# Fitting a nanobody to a pectinesterase inhibitor domain

This site on a pectinesterase inhibitor domain-containing protein from Nepetoideae posed a mixed chemical problem. Its largely helical surface put carboxylates and small polar side chains beside greasy patches, and burying polar groups costs energy unless new partners replace their water.

Target sequence: MSSTMWLCVAVVAAGFMASASASASASFCDTADDKVLCRQLVGSAGTWAKAMTNALNGVQKRAEGGKSVADVVAAKLPADVLPQTKDAIVSTCHWGYDNIMDNVKECIEFVKDDPTSALKSHLSAMSYSDCTDGLSEFNLSVPEATQFDDEMQKLSSALLAVAEKRP

Starting nanobody (VHH): QWQLVESGGGLVQAGGSLRLSCTASGFDFEVKRFGWYRQTAGNEREWVAFILPGGNLLYADSVKGRFTISRDNAKNTVYLQMNSLKPEDTAVYYCATFLQLIGGREDYWGQGTPVTVSS

All structures were predicted, and every binding outcome was computed from them rather than measured. Numbering runs sequentially along each chain, not by an antibody scheme.

## CDR1 and CDR2 against the helices

Consider N56M. Relative to the start, predicted affinity fell sharply. The binder's Asn56, in CDR2, had hydrogen-bonded to target Ser91 and Thr92 while resting against Trp95. Methionine cannot replace those bonds, a plausible cause, although the variant could not be placed reliably.

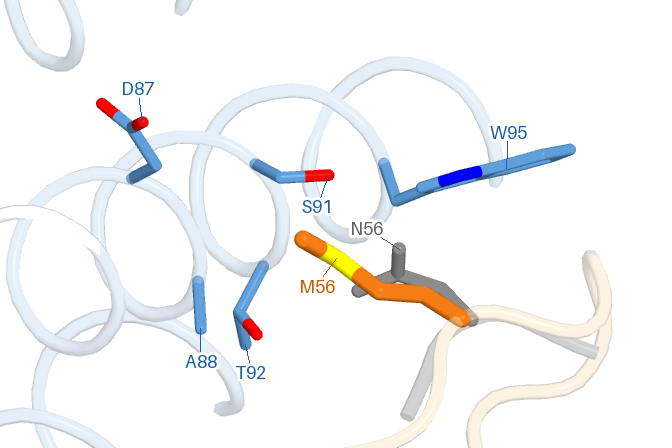
N56M overlaid on the earlier pose near target Ser91, Thr92 and Trp95, with the old side chain gray, the new one orange and target residues blue. Only one of the repeated predictions is pictured each time, with dashes for its possible hydrogen bonds; a bond that most other predictions lack is treated as absent in the text.

The L52N/F98E design came next, and its modelled binding was far weaker than the start's. Binder Leu52 had contacted target Thr92, Trp95 and Asp130, and binder Phe98 had covered target Ser127. No dependable pose emerged, and either loss of hydrophobic surface could have been responsible.

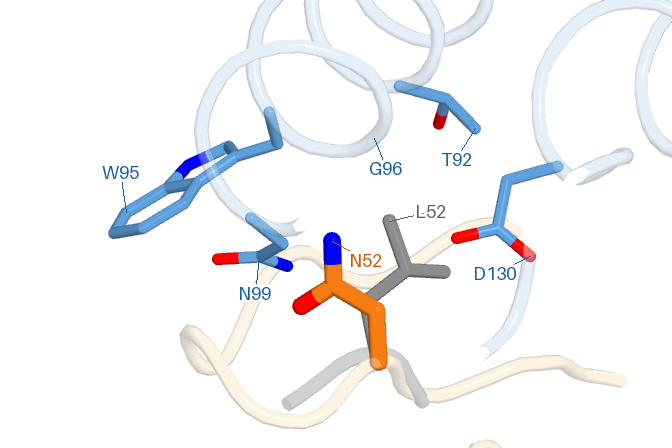
L52N overlaid on the earlier pose near target Thr92, Trp95 and Asp130.

With V31G, the result was a much looser predicted binder than the start. Val31 in CDR1 had nestled against target Asn103, His122 and Ala125. Glycine probably sacrificed that fit and loosened the loop, but the pose was too uncertain to tell.

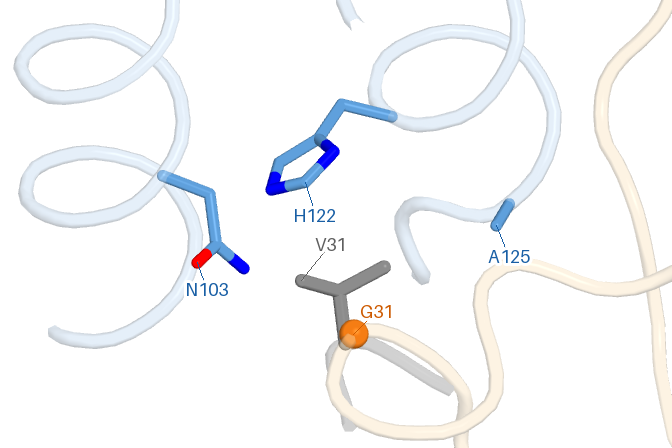
V31G overlaid on the earlier pose beside target Asn103, His122 and Ala125.

## Around the acidic patch

In predicted binding, F50N made the binder far superior to the start. Phe50 in CDR2 had lain against target Asp133 and Glu137, whereas asparagine only grazed Glu137. Binder Arg33 gained a salt bridge to target Glu137, and binder Gln100 a hydrogen bond to target Gln153, though some packing elsewhere disappeared. Those indirect gains may have mattered more than asparagine itself. F50N was carried forward.

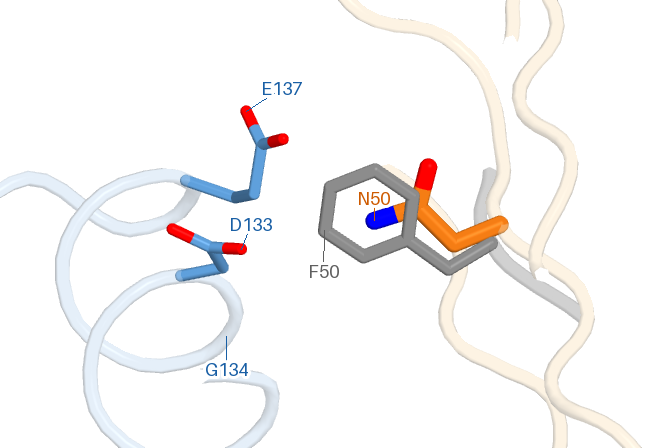
F50N beside target Asp133, Gly134 and Glu137.

K32L/L101T was expected to improve binding greatly over the F50N design. Binder residue 32 still touched target Ala125, and binder residue 101 stayed peripheral. Elsewhere, the backbone of binder Pro53 gained a hydrogen bond to target Trp95, and binder Leu58 regained target Gly134 and Phe138. The local contacts did not explain so large a gain. Both mutations were kept.

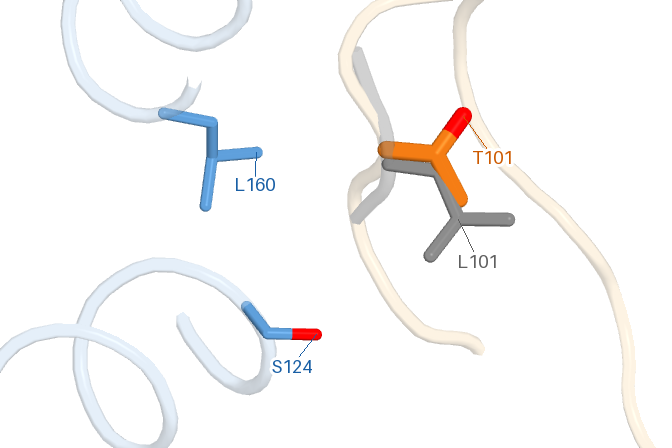
L101T near target Ser124 and Leu160.

Carrying N50W/L57T, the binder was predicted to bind better than the best design so far. Its Trp50 spread across target Asp133, Gly134 and Glu137, while its residue 57 still only brushed target Thr92. The indole's broader coverage may have helped, but neither mutation was tested alone. Both were carried forward.

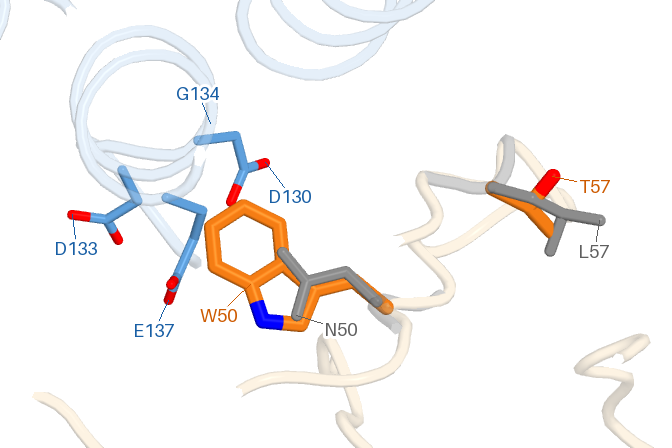
N50W/L57T with target Asp130, Asp133, Gly134 and Glu137.

## The CDR3 and CDR2 contacts

Take W50F/I102E. Computed affinity stayed about level with the best design so far, which was retained. Binder Phe50 met target Thr92 and Gly134, so phenylalanine seemed acceptable in this background. Glu102 in CDR3 kept isoleucine's contacts with target Leu160 and Ala161 and hydrogen-bonded to target Thr31, a gain perhaps offset by repulsion from target Glu164.

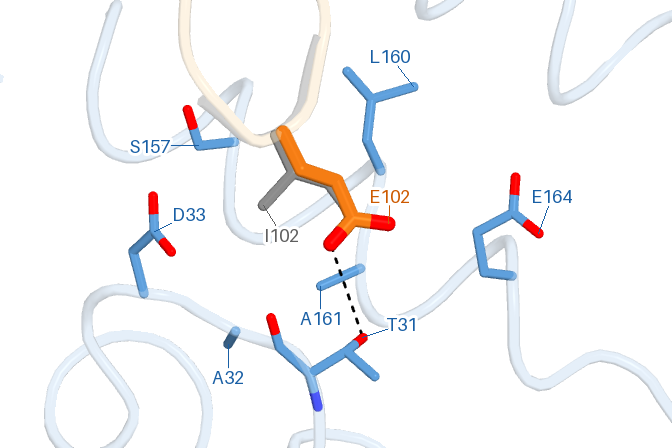
I102E among target Thr31, Leu160, Ala161 and Glu164.

For L52N/Q100I, predicted binding was weaker than that of the best design so far, and the pair was dropped. Binder Asn52 kept target Trp95 but lost Thr92 and Asp130. Binder Ile100 preserved the backbone bonds to target Ser124, but not glutamine's hydrogen bonds to Gln153 and the Met126 backbone. Either lost packing or lost polar pairing could account for this.

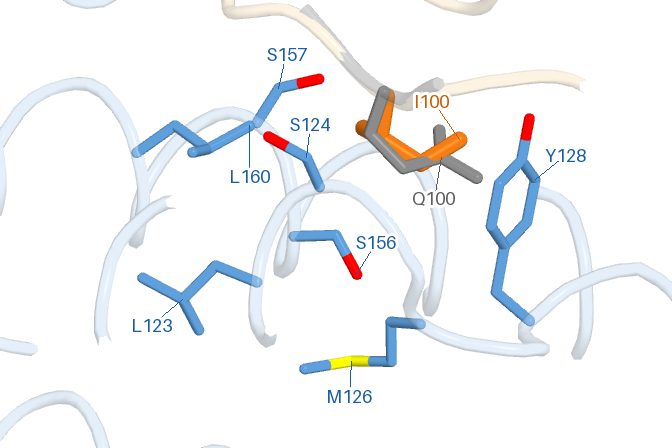
Q100I near target Ser124, Met126, Tyr128 and Leu160.

L99V/I102L gave about as tight a modelled binder as the best design so far and was not adopted. Binder residue 99 hardly reached the target either way. Binder Leu102 reproduced isoleucine's contacts with target Ser157, Leu160 and Ala161, as suits a swap between isomers.

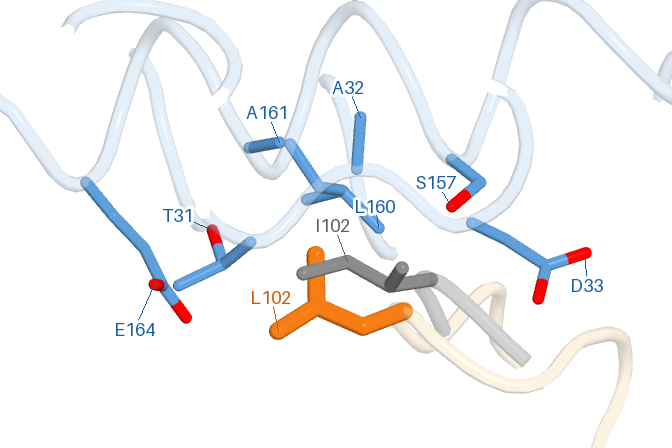
I102L beside target Ser157, Leu160 and Ala161.

In computed binding, L58F/I102R left the binder far inferior to the best design so far and was discarded. Binder Phe58 added target Gly134 to leucine's contacts, and binder Arg102 formed a salt bridge with target Glu164. However, binder Asp28, Val31 and Leu52 lost interactions with target His122, Met126 and Thr92, respectively. The larger side chains may have shifted how the nanobody sat.

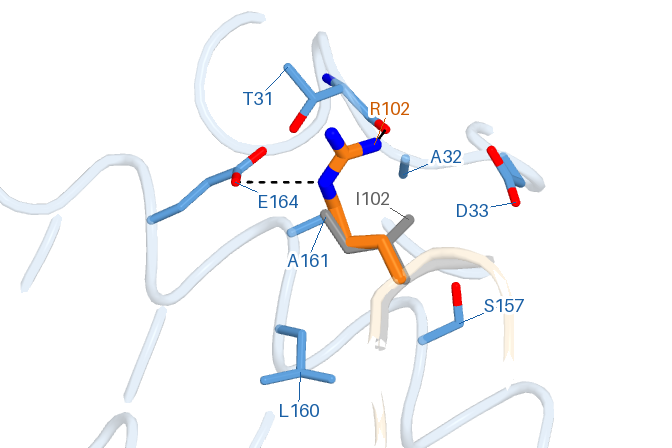
I102R near target Thr31, Leu160 and Glu164.

Y59F/I102L was expected to leave binding much as it was, and was not kept. Binder residue 59 merely skimmed target Phe138, with or without its hydroxyl. Binder Leu102 held target Leu160 and Ala161, and losing its backbone bond to target Ser157 had no evident cost.

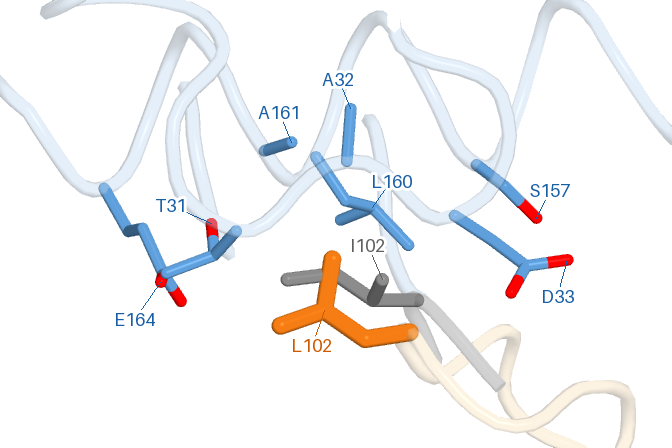
I102L with target Ser157, Leu160, Ala161 and Glu164.

Carrying T101I/R105T, the binder was predicted to bind like the best design so far, which stayed. Its residue 101 remained marginal, while its Thr105 gave up arginine's salt bridge to target Asp133. New CDR3 contacts, including a hydrogen bond from Gln100 to target Ser156, may have compensated.

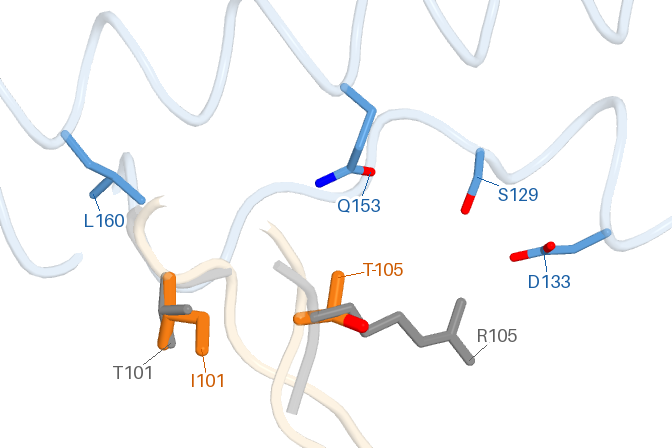
T101I/R105T near target Asp133, Gln153 and Leu160.

Consider L99Q/R105T. Predicted affinity was essentially unchanged from the best design so far, and neither mutation was kept. Binder Gln99 scarcely reached target Ser124. The bridge from binder Arg105 to target Asp133 vanished again, suggesting that it was dispensable.

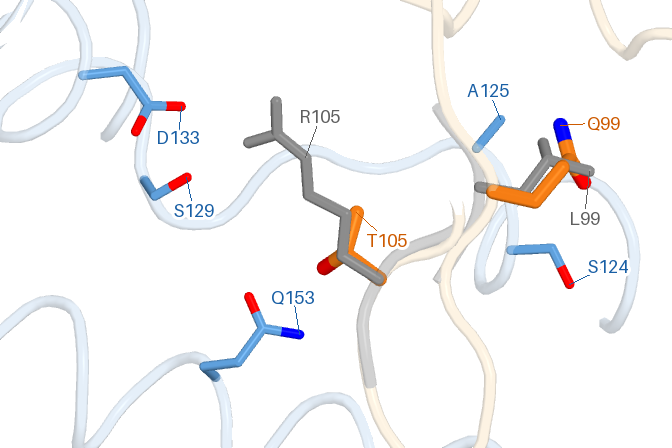
L99Q/R105T near target Ser124, Asp133 and Gln153.

## CDR1, CDR2 and their polar neighbours

For D28G/T101R, modelled binding was on par with the best design so far, which remained in place. Binder Gly28 surrendered aspartate's hydrogen bonds to target Ser121 and His122, and binder Arg101 made only glancing contact. Those bonds may have been worth little more than bonds to water.

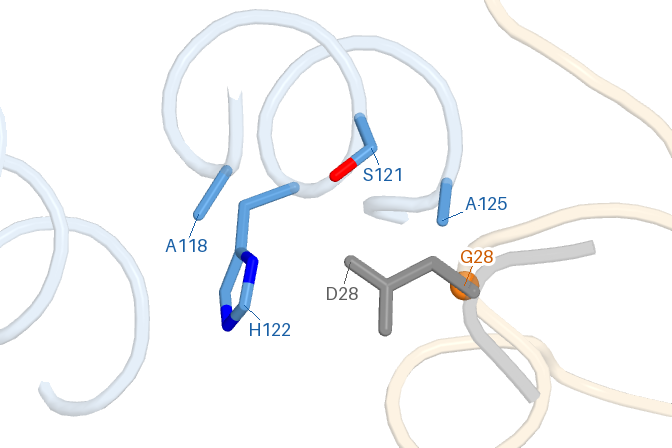
D28G beside target Ser121, His122 and Ala125.

R33Q/W50F produced a far looser predicted binder than the best design so far and was rejected. Binder Arg33 had formed salt bridges with target Asp130 and Asp133, whereas glutamine offered neutral hydrogen bonds to Ser127 and Asp130. Binder Phe50 kept only target Asp133. Since W50F had been tolerated alongside I102E, the lost charge was the likelier cause.

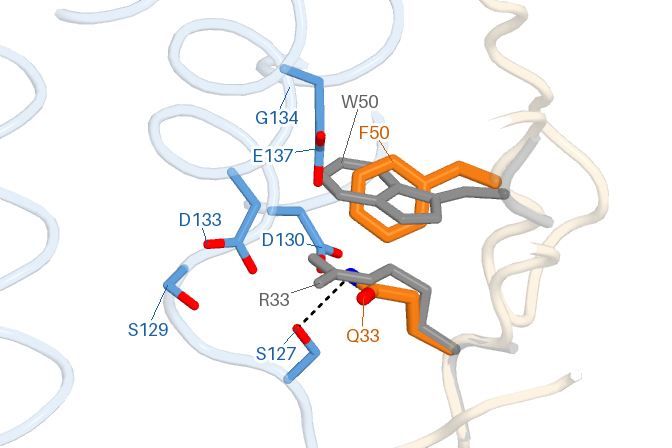
R33Q/W50F facing target Ser127, Asp130, Asp133 and Glu137.

In modelled binding, G54Y/L58R made the binder much inferior to the best design so far and was set aside. Binder Tyr54 gained a hydrogen bond to target Asn103. Binder Arg58 abandoned leucine's hydrophobic partners, target Ile89 and Phe138, and bonded to Ser91 and Thr92, which binder Asn56 released. Arginine apparently competed with its own neighbour.

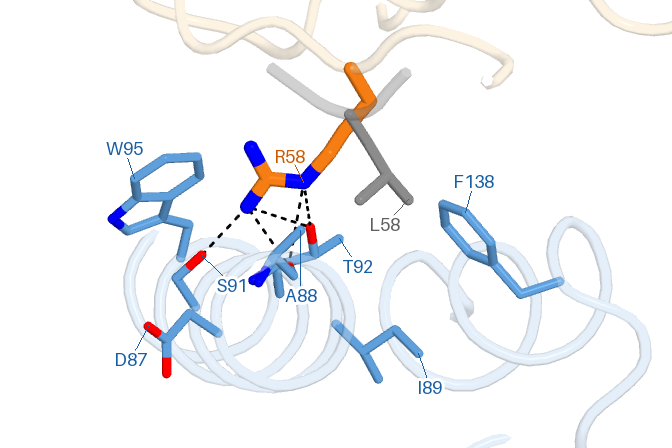
L58R among target Ile89, Ser91, Thr92 and Phe138.

W50F/F98Y was expected to leave binding about the same and was not adopted. Binder Phe50 again met target Thr92 and Gly134. Binder Tyr98 kept the ring contact with target Ser127 and added a hydrogen bond to it, with no net benefit for the pair.

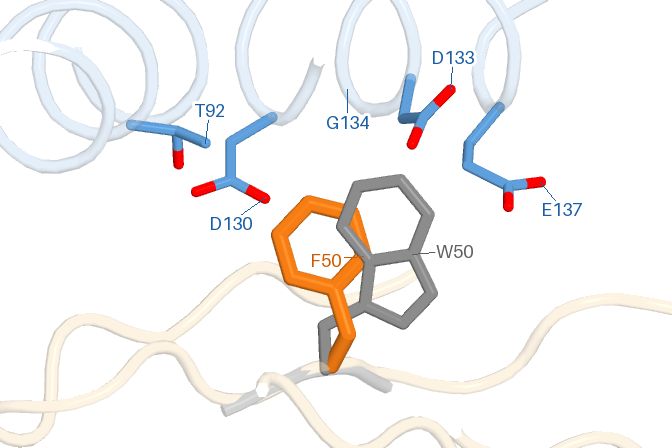
W50F near target Thr92, Asp133, Gly134 and Glu137.

Carrying L32Y/R33Y, the binder was predicted to bind far worse than the best design so far, and no trustworthy pose emerged. Its Leu32 had touched target Ala125, and its Arg33 had paired with target Asp130 and Asp133. Losing the charge probably hurt, though crowding by the tyrosines could also have contributed.

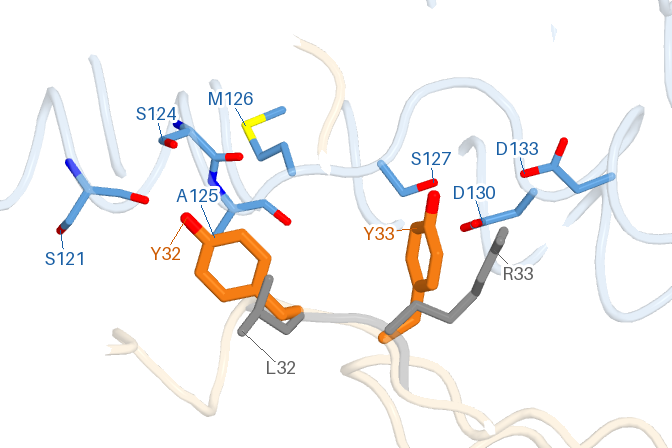
L32Y/R33Y overlaid on the earlier pose near target Ala125, Asp130 and Asp133.

## The whole interface

The best design overall carried K32L/F50W/L57T/L101T. Its interface was confidently modelled, and its predicted binding was far better than the start's.

Final sequence: QWQLVESGGGLVQAGGSLRLSCTASGFDFEVLRFGWYRQTAGNEREWVAWILPGGNTLYADSVKGRFTISRDNAKNTVYLQMNSLKPEDTAVYYCATFLQTIGGREDYWGQGTPVTVSS

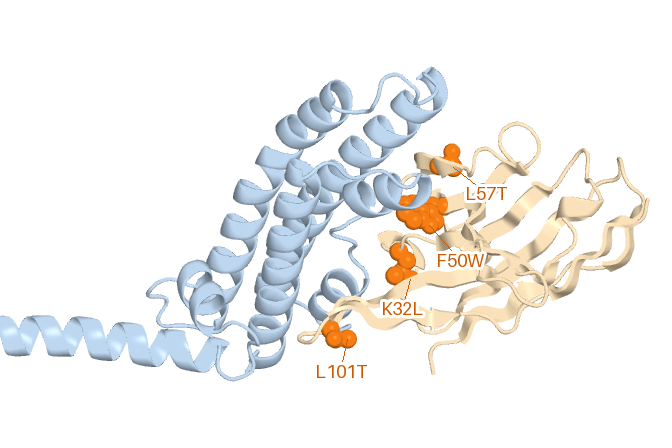
The final complex, with the target pale blue, the binder pale orange and side chains that differ from the start as orange spheres.

The predictions favored a binder with positive Arg33 facing target Asp130 and Asp133, Asn56 bonding to target Ser91 and Thr92, and a compact hydrophobe at binder position 31. Paired mutations also pointed, less directly, to leucines at binder positions 52 and 58, an aromatic ring at 98 and glutamine at 100. Position 50 depended on context: asparagine beat phenylalanine at the start, yet both tryptophan and phenylalanine served later.

Binder positions 28, 59, 99, 101 and 105 looked permissive, and 102 accepted leucine or glutamate. The changes to avoid, by these predictions, were neutralizing 33, stripping the side chain from 31, removing the amide at 56, and probably making 52 polar or putting bulk or charge at 58.